Editing a helical minibinder against a HicB family antitoxin

The target was a type II toxin-antitoxin system HicB family antitoxin from Bacteria candidate phyla, possibly a single domain of it.

Target sequence: MTLRTQQFIEKMLGQAEYKLDDSIGEWIGWVDGFPGVYAQGEDVETVRQQLAEVLEEYLFLSFQKKQEVPGFELKILHHAEAN

The starting design was a 94-residue minibinder: NKVKEIIEELEKKMQKLLKKVKKKMKKDVKSKDSLEVFIKINKAMKKIFKKVKKKLGDKDEELEEEISELKKKFKKKLRLIFRSIIIEKLEKSQ

In silico complex, binder last:
């Protein structure tokens, strides 16, 4: 796991939205702009940790398929060129 | 044996539910629809586990732990299904 992937995941987790679903009595979390990045659990911290796992897998699979991830590739290139 | 049959039936119902979700999500990939499906499936899973706990009745700590681990297992599998939807969307956006 690179430092840049951890920074990206933390950035996206900062944009996560959480809602308590009264019908289930559990928290639901998602990251806007990333369909399929969902989690559900007893508290927000549990949901946040699960969202981090899903985002990590999203990045890993994107790299294997050589797909661009919004907001990620530019930071890696910029830092490498600066030195 | 009756406990074992109930647990096997739980696992079969969960596998069937997850297969139906996977099929549905491959057809419907809109962001709002997929989140609502995720919520509905978690509700269905909770209902199934609640019914099974009722059928098993009482107060067996080993059994409660086994059910808890099954719940964790199927919740993780549900997340993996929705992850596969992310992958499919990445392929289509190219």
């Amino acid at each position: 796991m690179t430092l840049r992937t951890q920074q990206f995941i933390e950035k996206m987790l900062g944009q996560a939205e959480y809602k308590l679903d009264d019908s289930i009595g559990e928290w639901i979390g998602w990251v806007d702009g990333f369909p399929g990045v969902y989690a559900q659990g007893e508290d927000v911290e549990t949901v946040r940790q699960q969202l981090a796992e899903v985002l990590e897998e999203y990045l890993f699979l994107s790299f294997q398929k050589k797909q661009e991830v919004p907001g990620f590739e530019l930071k890696i290139l910029h830092h490498a060129e600066a030195n | 044996n009756k406990v074992k049959e109930i647990i096997e039936e739980l696992e079969k119902k969960m596998q069937k539910l997850l297969k139906k979700v996977k099929k549905k999500m491959k057809k419907d990939v809109k962001s709002k629809d997929s989140l609502e499906v995720f919520i509905k499936i978690n509700k269905a899973m909770k209902k199934i586990f609640k019914k099974v706990k009722k059928k098993l009745g009482d107060k067996d700590e080993e059994l409660e732990e086994e059910i808890s681990e099954l719940k964790k297992k199927f919740k993780k599998k549900l997340r993996l299904i929705f992850r596969s939807i992310i992958i499919e969307k990445l392929e289509k956006s190219q």

All structures and binding effects described here were predicted by computer, and none is an experimental finding.

The binder sat on the target through its second and third helices. Helix 2 lay across the target's strands, with binder Leu35 against target Trp30 and Tyr38, and binder Phe38 against target Tyr38, Ala39 and Gln40. Helix 3 ran beside a helical stretch of the target, from Gln50 to Lys65, and also reached its Pro35–Gly36 loop. Each trial edited the reference, meaning the best design so far, which at first was this starting design.

Trial 1. Carrying p.Arg79Tyr and p.Lys89Arg, the binder was predicted to bind the target less readily. In helix 3, Arg79 had lain against target Gln50 and Val54, whereas tyrosine kept only Val54. A rigid ring may suit this partly polar spot less than a long, flexible side chain. Binder position 89 made no lasting contact in either form. The reference stood.

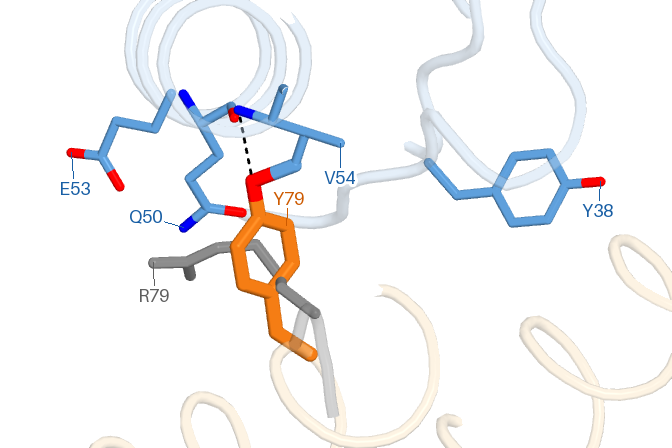
The p.Arg79Tyr site with target Tyr38, Gln50, Glu53 and Val54, showing the old side chain in gray, the new in orange and target residues in blue. Only one of the repeated predictions is pictured each time, with dashes for its possible hydrogen bonds; the text goes by what most predictions agree on, which may be fewer bonds.

Trial 2. With p.Phe82His and p.Lys89Ser, both in helix 3, predicted binding went down. Histidine still met target Tyr38, and Ser89 newly reached target Pro35, but binder Arg79 lost target Gln50. The smaller, more polar histidine ring may have been a poorer partner for the tyrosine, though the paired edit prevented firm blame. Neither was kept.

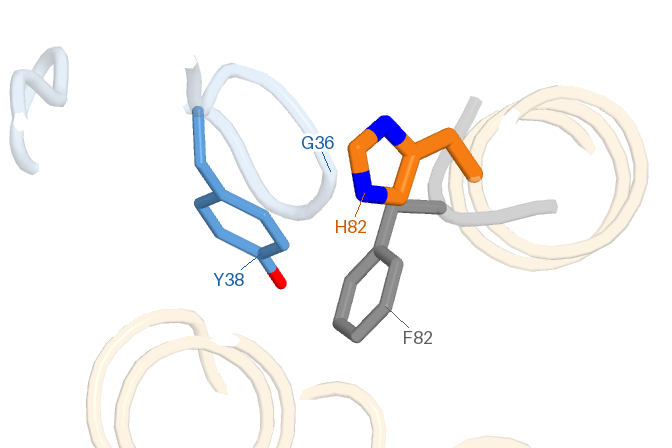
The p.Phe82His site beside target Gly36 and Tyr38.

Trial 3. When p.Ile87Val and p.Leu90Met were modeled, the complex was stabilized. Near the end of helix 3, Val87 exchanged isoleucine's contact with target Leu61 for contacts with Tyr58 and Lys65. Met90 rested against target Tyr58, which leucine had only grazed. A shorter side chain beside a more flexible one plausibly fitted the target's helix better. Both edits entered the reference.

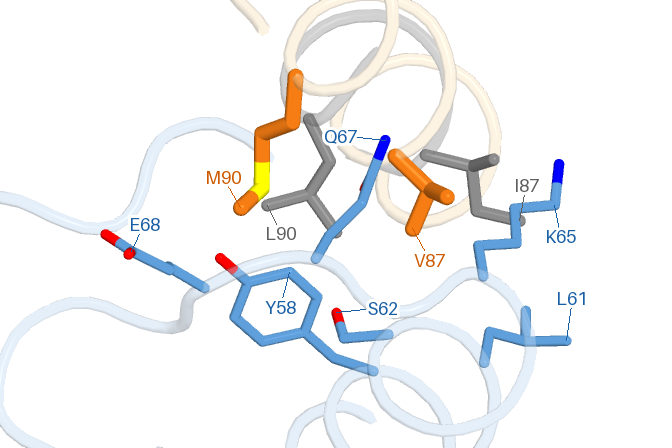
The p.Ile87Val and p.Leu90Met sites with target Tyr58, Leu61, Ser62, Lys65, Gln67 and Glu68.

Trial 4. Introducing p.Leu35Ala and p.Phe82Pro was predicted to weaken binding greatly. The variant could not be placed reliably on the target, so its contacts were unknown. Binder Leu35 had covered target Trp30 and Tyr38, and binder Phe82 had met target Gly36 and Tyr38. Alanine offers little nonpolar surface and proline disrupts helices, so either could have been responsible. The pair was discarded.

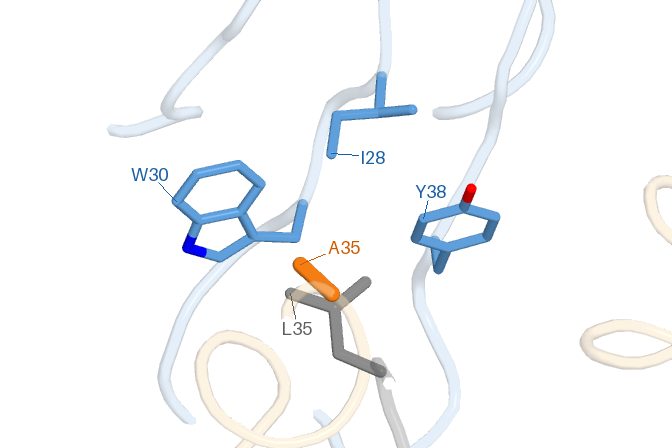
The p.Leu35Ala site with target Ile28, Trp30 and Tyr38.

Trial 5. Next to the reference, the variant with p.Asn42Thr and p.Glu91Leu was predicted to bind about equally well. In helix 2, Thr42 lost asparagine's hydrogen bond to target Gln40 but still touched that residue and added Ile24. In helix 3, Leu91 traded a salt bridge with target Lys65 for contact with Gln67. New packing may have offset the lost polar bonds. The reference was unchanged.

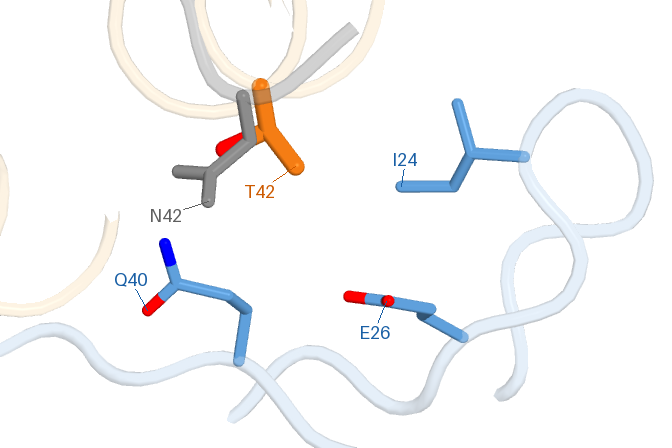
The p.Asn42Thr site with target Ile24, Glu26 and Gln40.

Trial 6. Given p.Phe82Glu and p.Val87Thr, the binder was expected to bind far less readily. Glu82 only brushed target Gly36 and Tyr38, where phenylalanine had sat snugly, and Thr87 kept target Lys65 but lost Tyr58. Binder Ser34 also lost its hydrogen bond to target Tyr38. Both edits put polar groups against aromatic surface, probably giving up water without a good partner in return. Both were dropped.

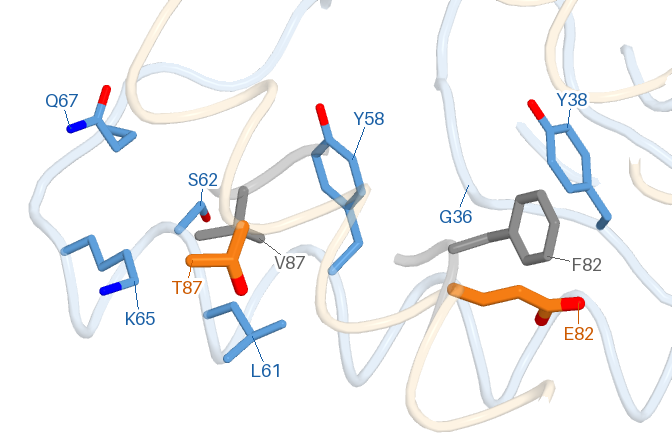
The p.Phe82Glu and p.Val87Thr sites with target Gly36, Tyr38, Tyr58, Leu61, Ser62, Lys65 and Gln67.

Trial 7. Under p.Phe38Tyr and p.Arg79Glu, computed binding fell sharply. The binder's new tyrosine kept phenylalanine's contacts, added target Ile28 and hydrogen-bonded to the backbone of target Gln40. Glu79, however, scarcely reached target Gln50, losing arginine's hydrogen bond there and its contacts with Ala39 and Val54. The charge reversal near the acidic target helix looked the likelier cause. The reference remained.

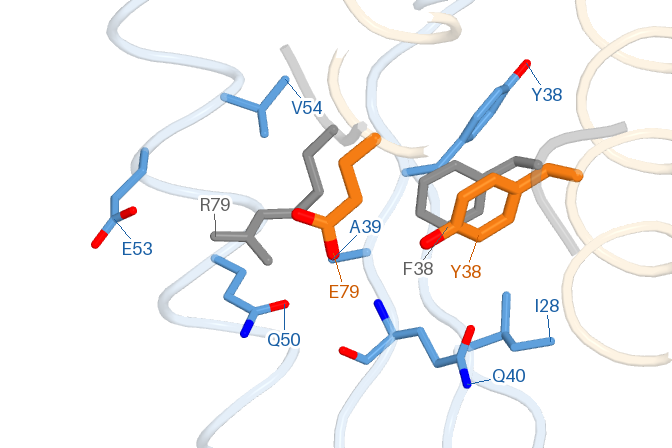
The p.Phe38Tyr and p.Arg79Glu sites with target Ile28, Tyr38, Ala39, Gln40, Gln50, Glu53 and Val54.

Trial 8. When p.Phe38Met and p.Arg79Ser were modeled, the complex was strongly destabilized. The binder shifted on the target. Its Met38 gained target Ile28 but lost Ala39, while Ser79 held no lasting contact. Tyrosine, glutamate and serine at binder position 79 had each lost contacts, suggesting that arginine's reach mattered, although none was tested alone. Neither edit was retained.

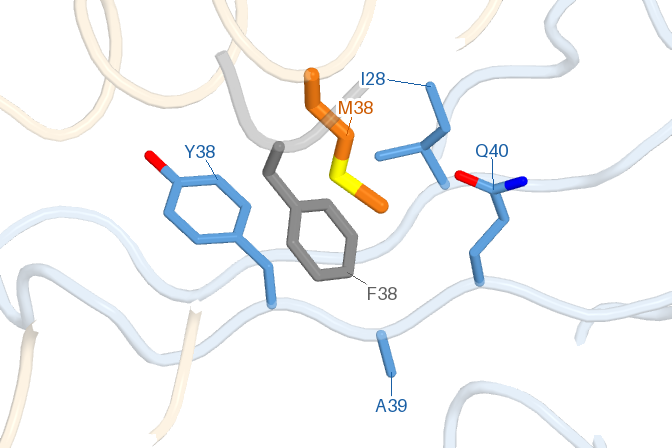
The p.Phe38Met site with target Ile28, Tyr38, Ala39 and Gln40.

Trial 9. Putting p.Leu35Ala and p.Ile86Leu into the binder was expected to weaken binding severely. Again no dependable placement emerged. Binder Ile86, in helix 3, had touched target Pro35, Gly36 and Tyr58. The edit shared with trial 4 pointed to Leu35 as a nonpolar anchor, though the change in branching at position 86 could also have hurt. The reference stood.

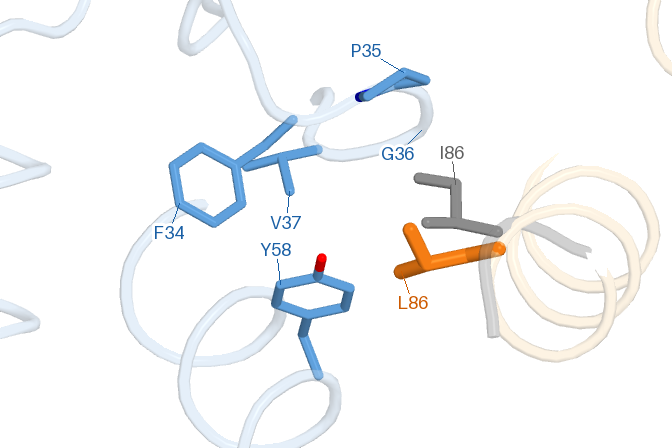
The p.Ile86Leu site with target Phe34, Pro35, Gly36, Val37 and Tyr58.

Trial 10. Compared with the reference, the variant with p.Lys43Arg and p.Arg83Leu was predicted to bind far better. In helix 2, Arg43 kept lysine's hydrogen bond to target Ser23 and contact with Ile24, and added a salt bridge to Asp21. In helix 3, Leu83 gave up a salt bridge to target Glu57 but nestled among Gly36, Val54, Glu57, Tyr58 and Leu61. Binder Lys46 also gained a salt bridge to target Glu26. Leucine probably suited the largely nonpolar patch, and arginine the acidic edge, but their shares could not be separated. Both were carried forward.

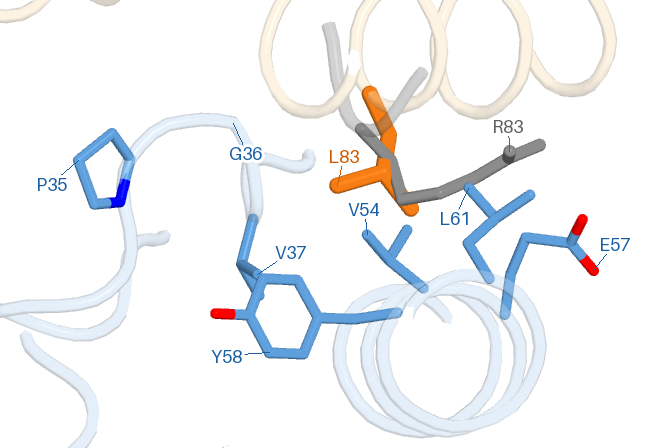
The p.Arg83Leu site with target Pro35, Gly36, Val37, Val54, Glu57, Tyr58 and Leu61.

Trial 11. Bearing p.Ser34Ala and p.Glu69Ala, the binder was predicted to bind much as before. Ala34, in helix 2, still touched target Tyr38 but lacked serine's hydrogen bond to it, so that bond seemed dispensable. Binder position 69, in helix 3, made no persistent contact either way. The edits were not adopted.

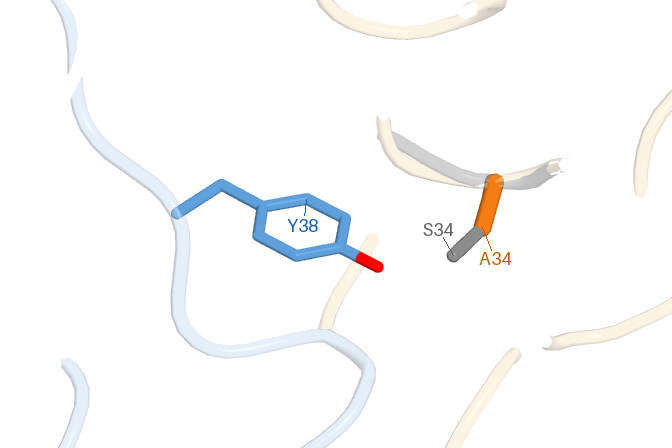
The p.Ser34Ala site beside target Tyr38.

Trial 12. With p.Ser34Phe and p.Leu83Phe, predicted binding dropped steeply. Binder Phe34 touched target Pro35 and Tyr38 without serine's hydrogen bond. Binder Phe83 kept target Glu57 and Leu61 but lost Gly36, Val54 and Tyr58, and binder Arg79 lost target Ala39 and Gln50. One or both rings were probably too bulky to let the helices settle. The reference was kept.

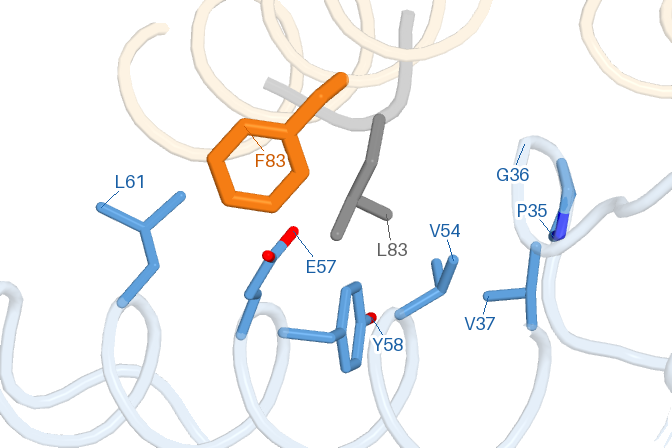
The p.Leu83Phe site with target Pro35, Gly36, Val37, Val54, Glu57, Tyr58 and Leu61.

Trial 13. When p.Leu80Arg and p.Ser84Ile were modeled, the complex was essentially unaffected. In helix 3, Arg80 turned leucine's simple contact with target Glu57 into a salt bridge, while Ile84, like serine, only skimmed target Leu61. Exposed salt bridges compete with water, which may explain why this one brought no evident gain. Neither edit was kept.

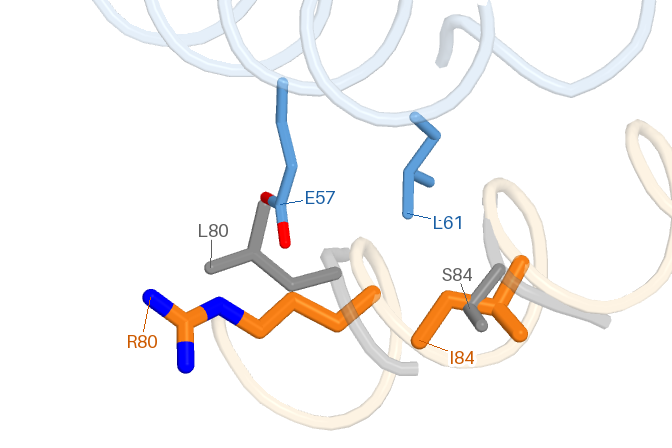
The p.Leu80Arg and p.Ser84Ile sites with target Glu57 and Leu61.

Trial 14. Adding p.Lys71Glu and p.Ile86Thr was expected to leave binding about the same. Thr86, branched like isoleucine, preserved the contacts with target Pro35 and Gly36, suggesting that shape counted for more than polarity there. Binder position 71 in helix 3, previously clear of the target, now brought a negative charge near target Glu26 without an apparent net penalty. The reference did not change.

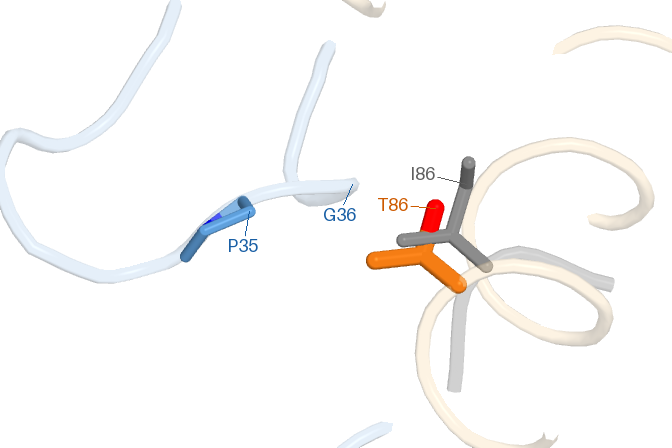
The p.Ile86Thr site with target Pro35 and Gly36.

Trial 15. Against the reference, the variant with p.Lys76Asn and p.Gln94Asn was predicted to bind worse. Lys76, in helix 3, had only grazed target Glu53, and asparagine lost even that. The binder's terminal residue 94 had no lasting contact in either form. Binder Leu80 lost target Glu57, and binder Leu83 lost target Gly36. Removing positive charge near an acidic surface may have mattered, but the contacts explained little. Both edits were dropped.

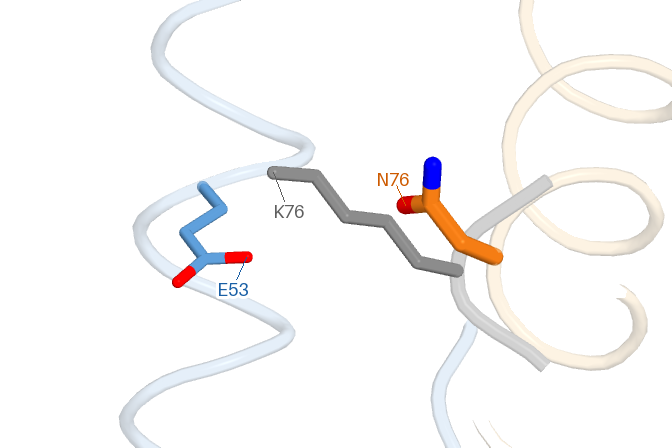
The p.Lys76Asn site beside target Glu53.

Trial 16. Carrying p.Asn42Leu and p.Leu83Val, the binder was expected to bind about as readily as before. Leu42 kept target Gln40 and added Ile24. Val83 held target Val54, Glu57 and Tyr58 but no longer reached Gly36 or Leu61. That patch seemed to accept a smaller aliphatic side chain, unless the edit at position 42 masked a loss. The reference stayed.

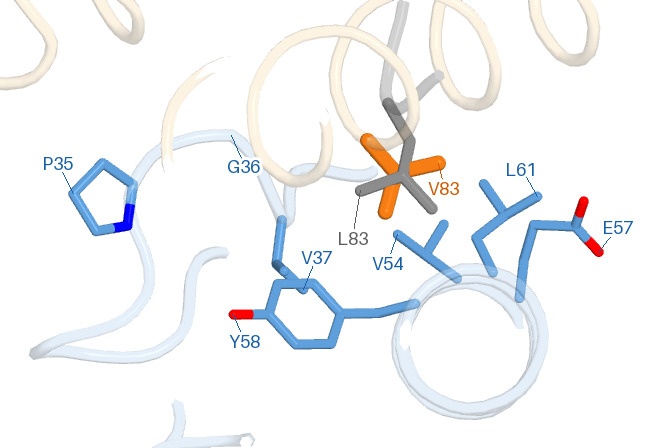
The p.Leu83Val site with target Pro35, Gly36, Val37, Val54, Glu57, Tyr58 and Leu61.

Trial 17. With p.Ser31Asp and p.Lys72Asp, computed binding stayed about level. Asp31, in helix 2, touched target Pro35 as serine had, and position 72 in helix 3 remained off the interface. Both new charges could presumably stay in water. Neither edit was adopted.

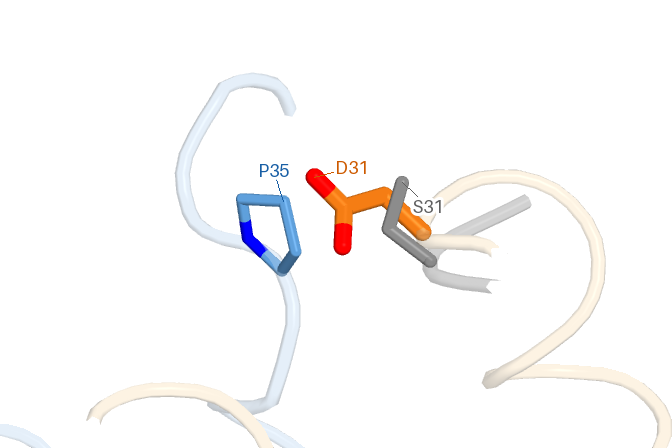
The p.Ser31Asp site beside target Pro35.

The best design overall came from trial 10 and carried p.Lys43Arg, p.Arg83Leu, p.Ile87Val and p.Leu90Met. It was predicted to bind far better than the starting design, with a confidently modeled interface.

Final sequence: NKVKEIIEELEKKMQKLLKKVKKKMKKDVKSKDSLEVFIKINRAMKKIFKKVKKKLGDKDEELEEEISELKKKFKKKLRLIFLSIIVEKMEKSQ

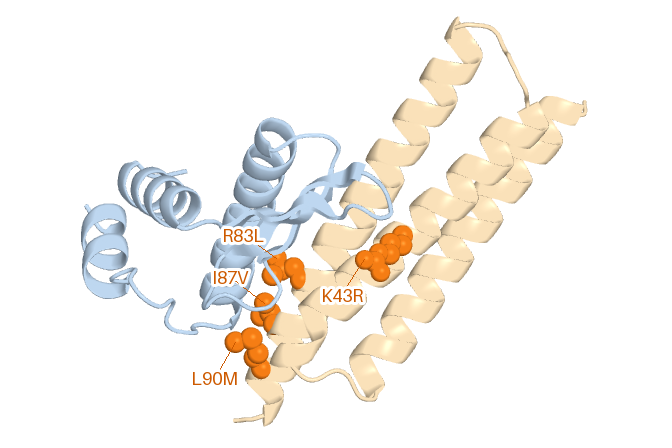
The whole final complex, with the target in pale blue, the binder in pale orange and side chains that differ from the start as orange spheres.

The predictions favored a nonpolar center flanked by positive charge, though paired edits left each position's role an inference. Binder Leu35, Phe38 and Phe82 supplied large nonpolar side chains around target Tyr38. Binder position 83 suited leucine or valine against target Val54 and Tyr58, with Val87 continuing along that helix and a branched residue at 86 meeting the target's loop. Met90 arrived with an improvement but was not among the final contacts.

The acidic edges favored long, basic binder side chains: Arg43 at target Asp21, Lys46 and Lys75 at target Glu26, and Arg79 at target Gln50 and Glu53. Binder positions 31, 42, 80 and 91 appeared more forgiving. The predictions argued against truncating binder Leu35, replacing Arg79, putting a polar residue or proline at 82, and crowding positions 34 and 83 together with aromatic rings.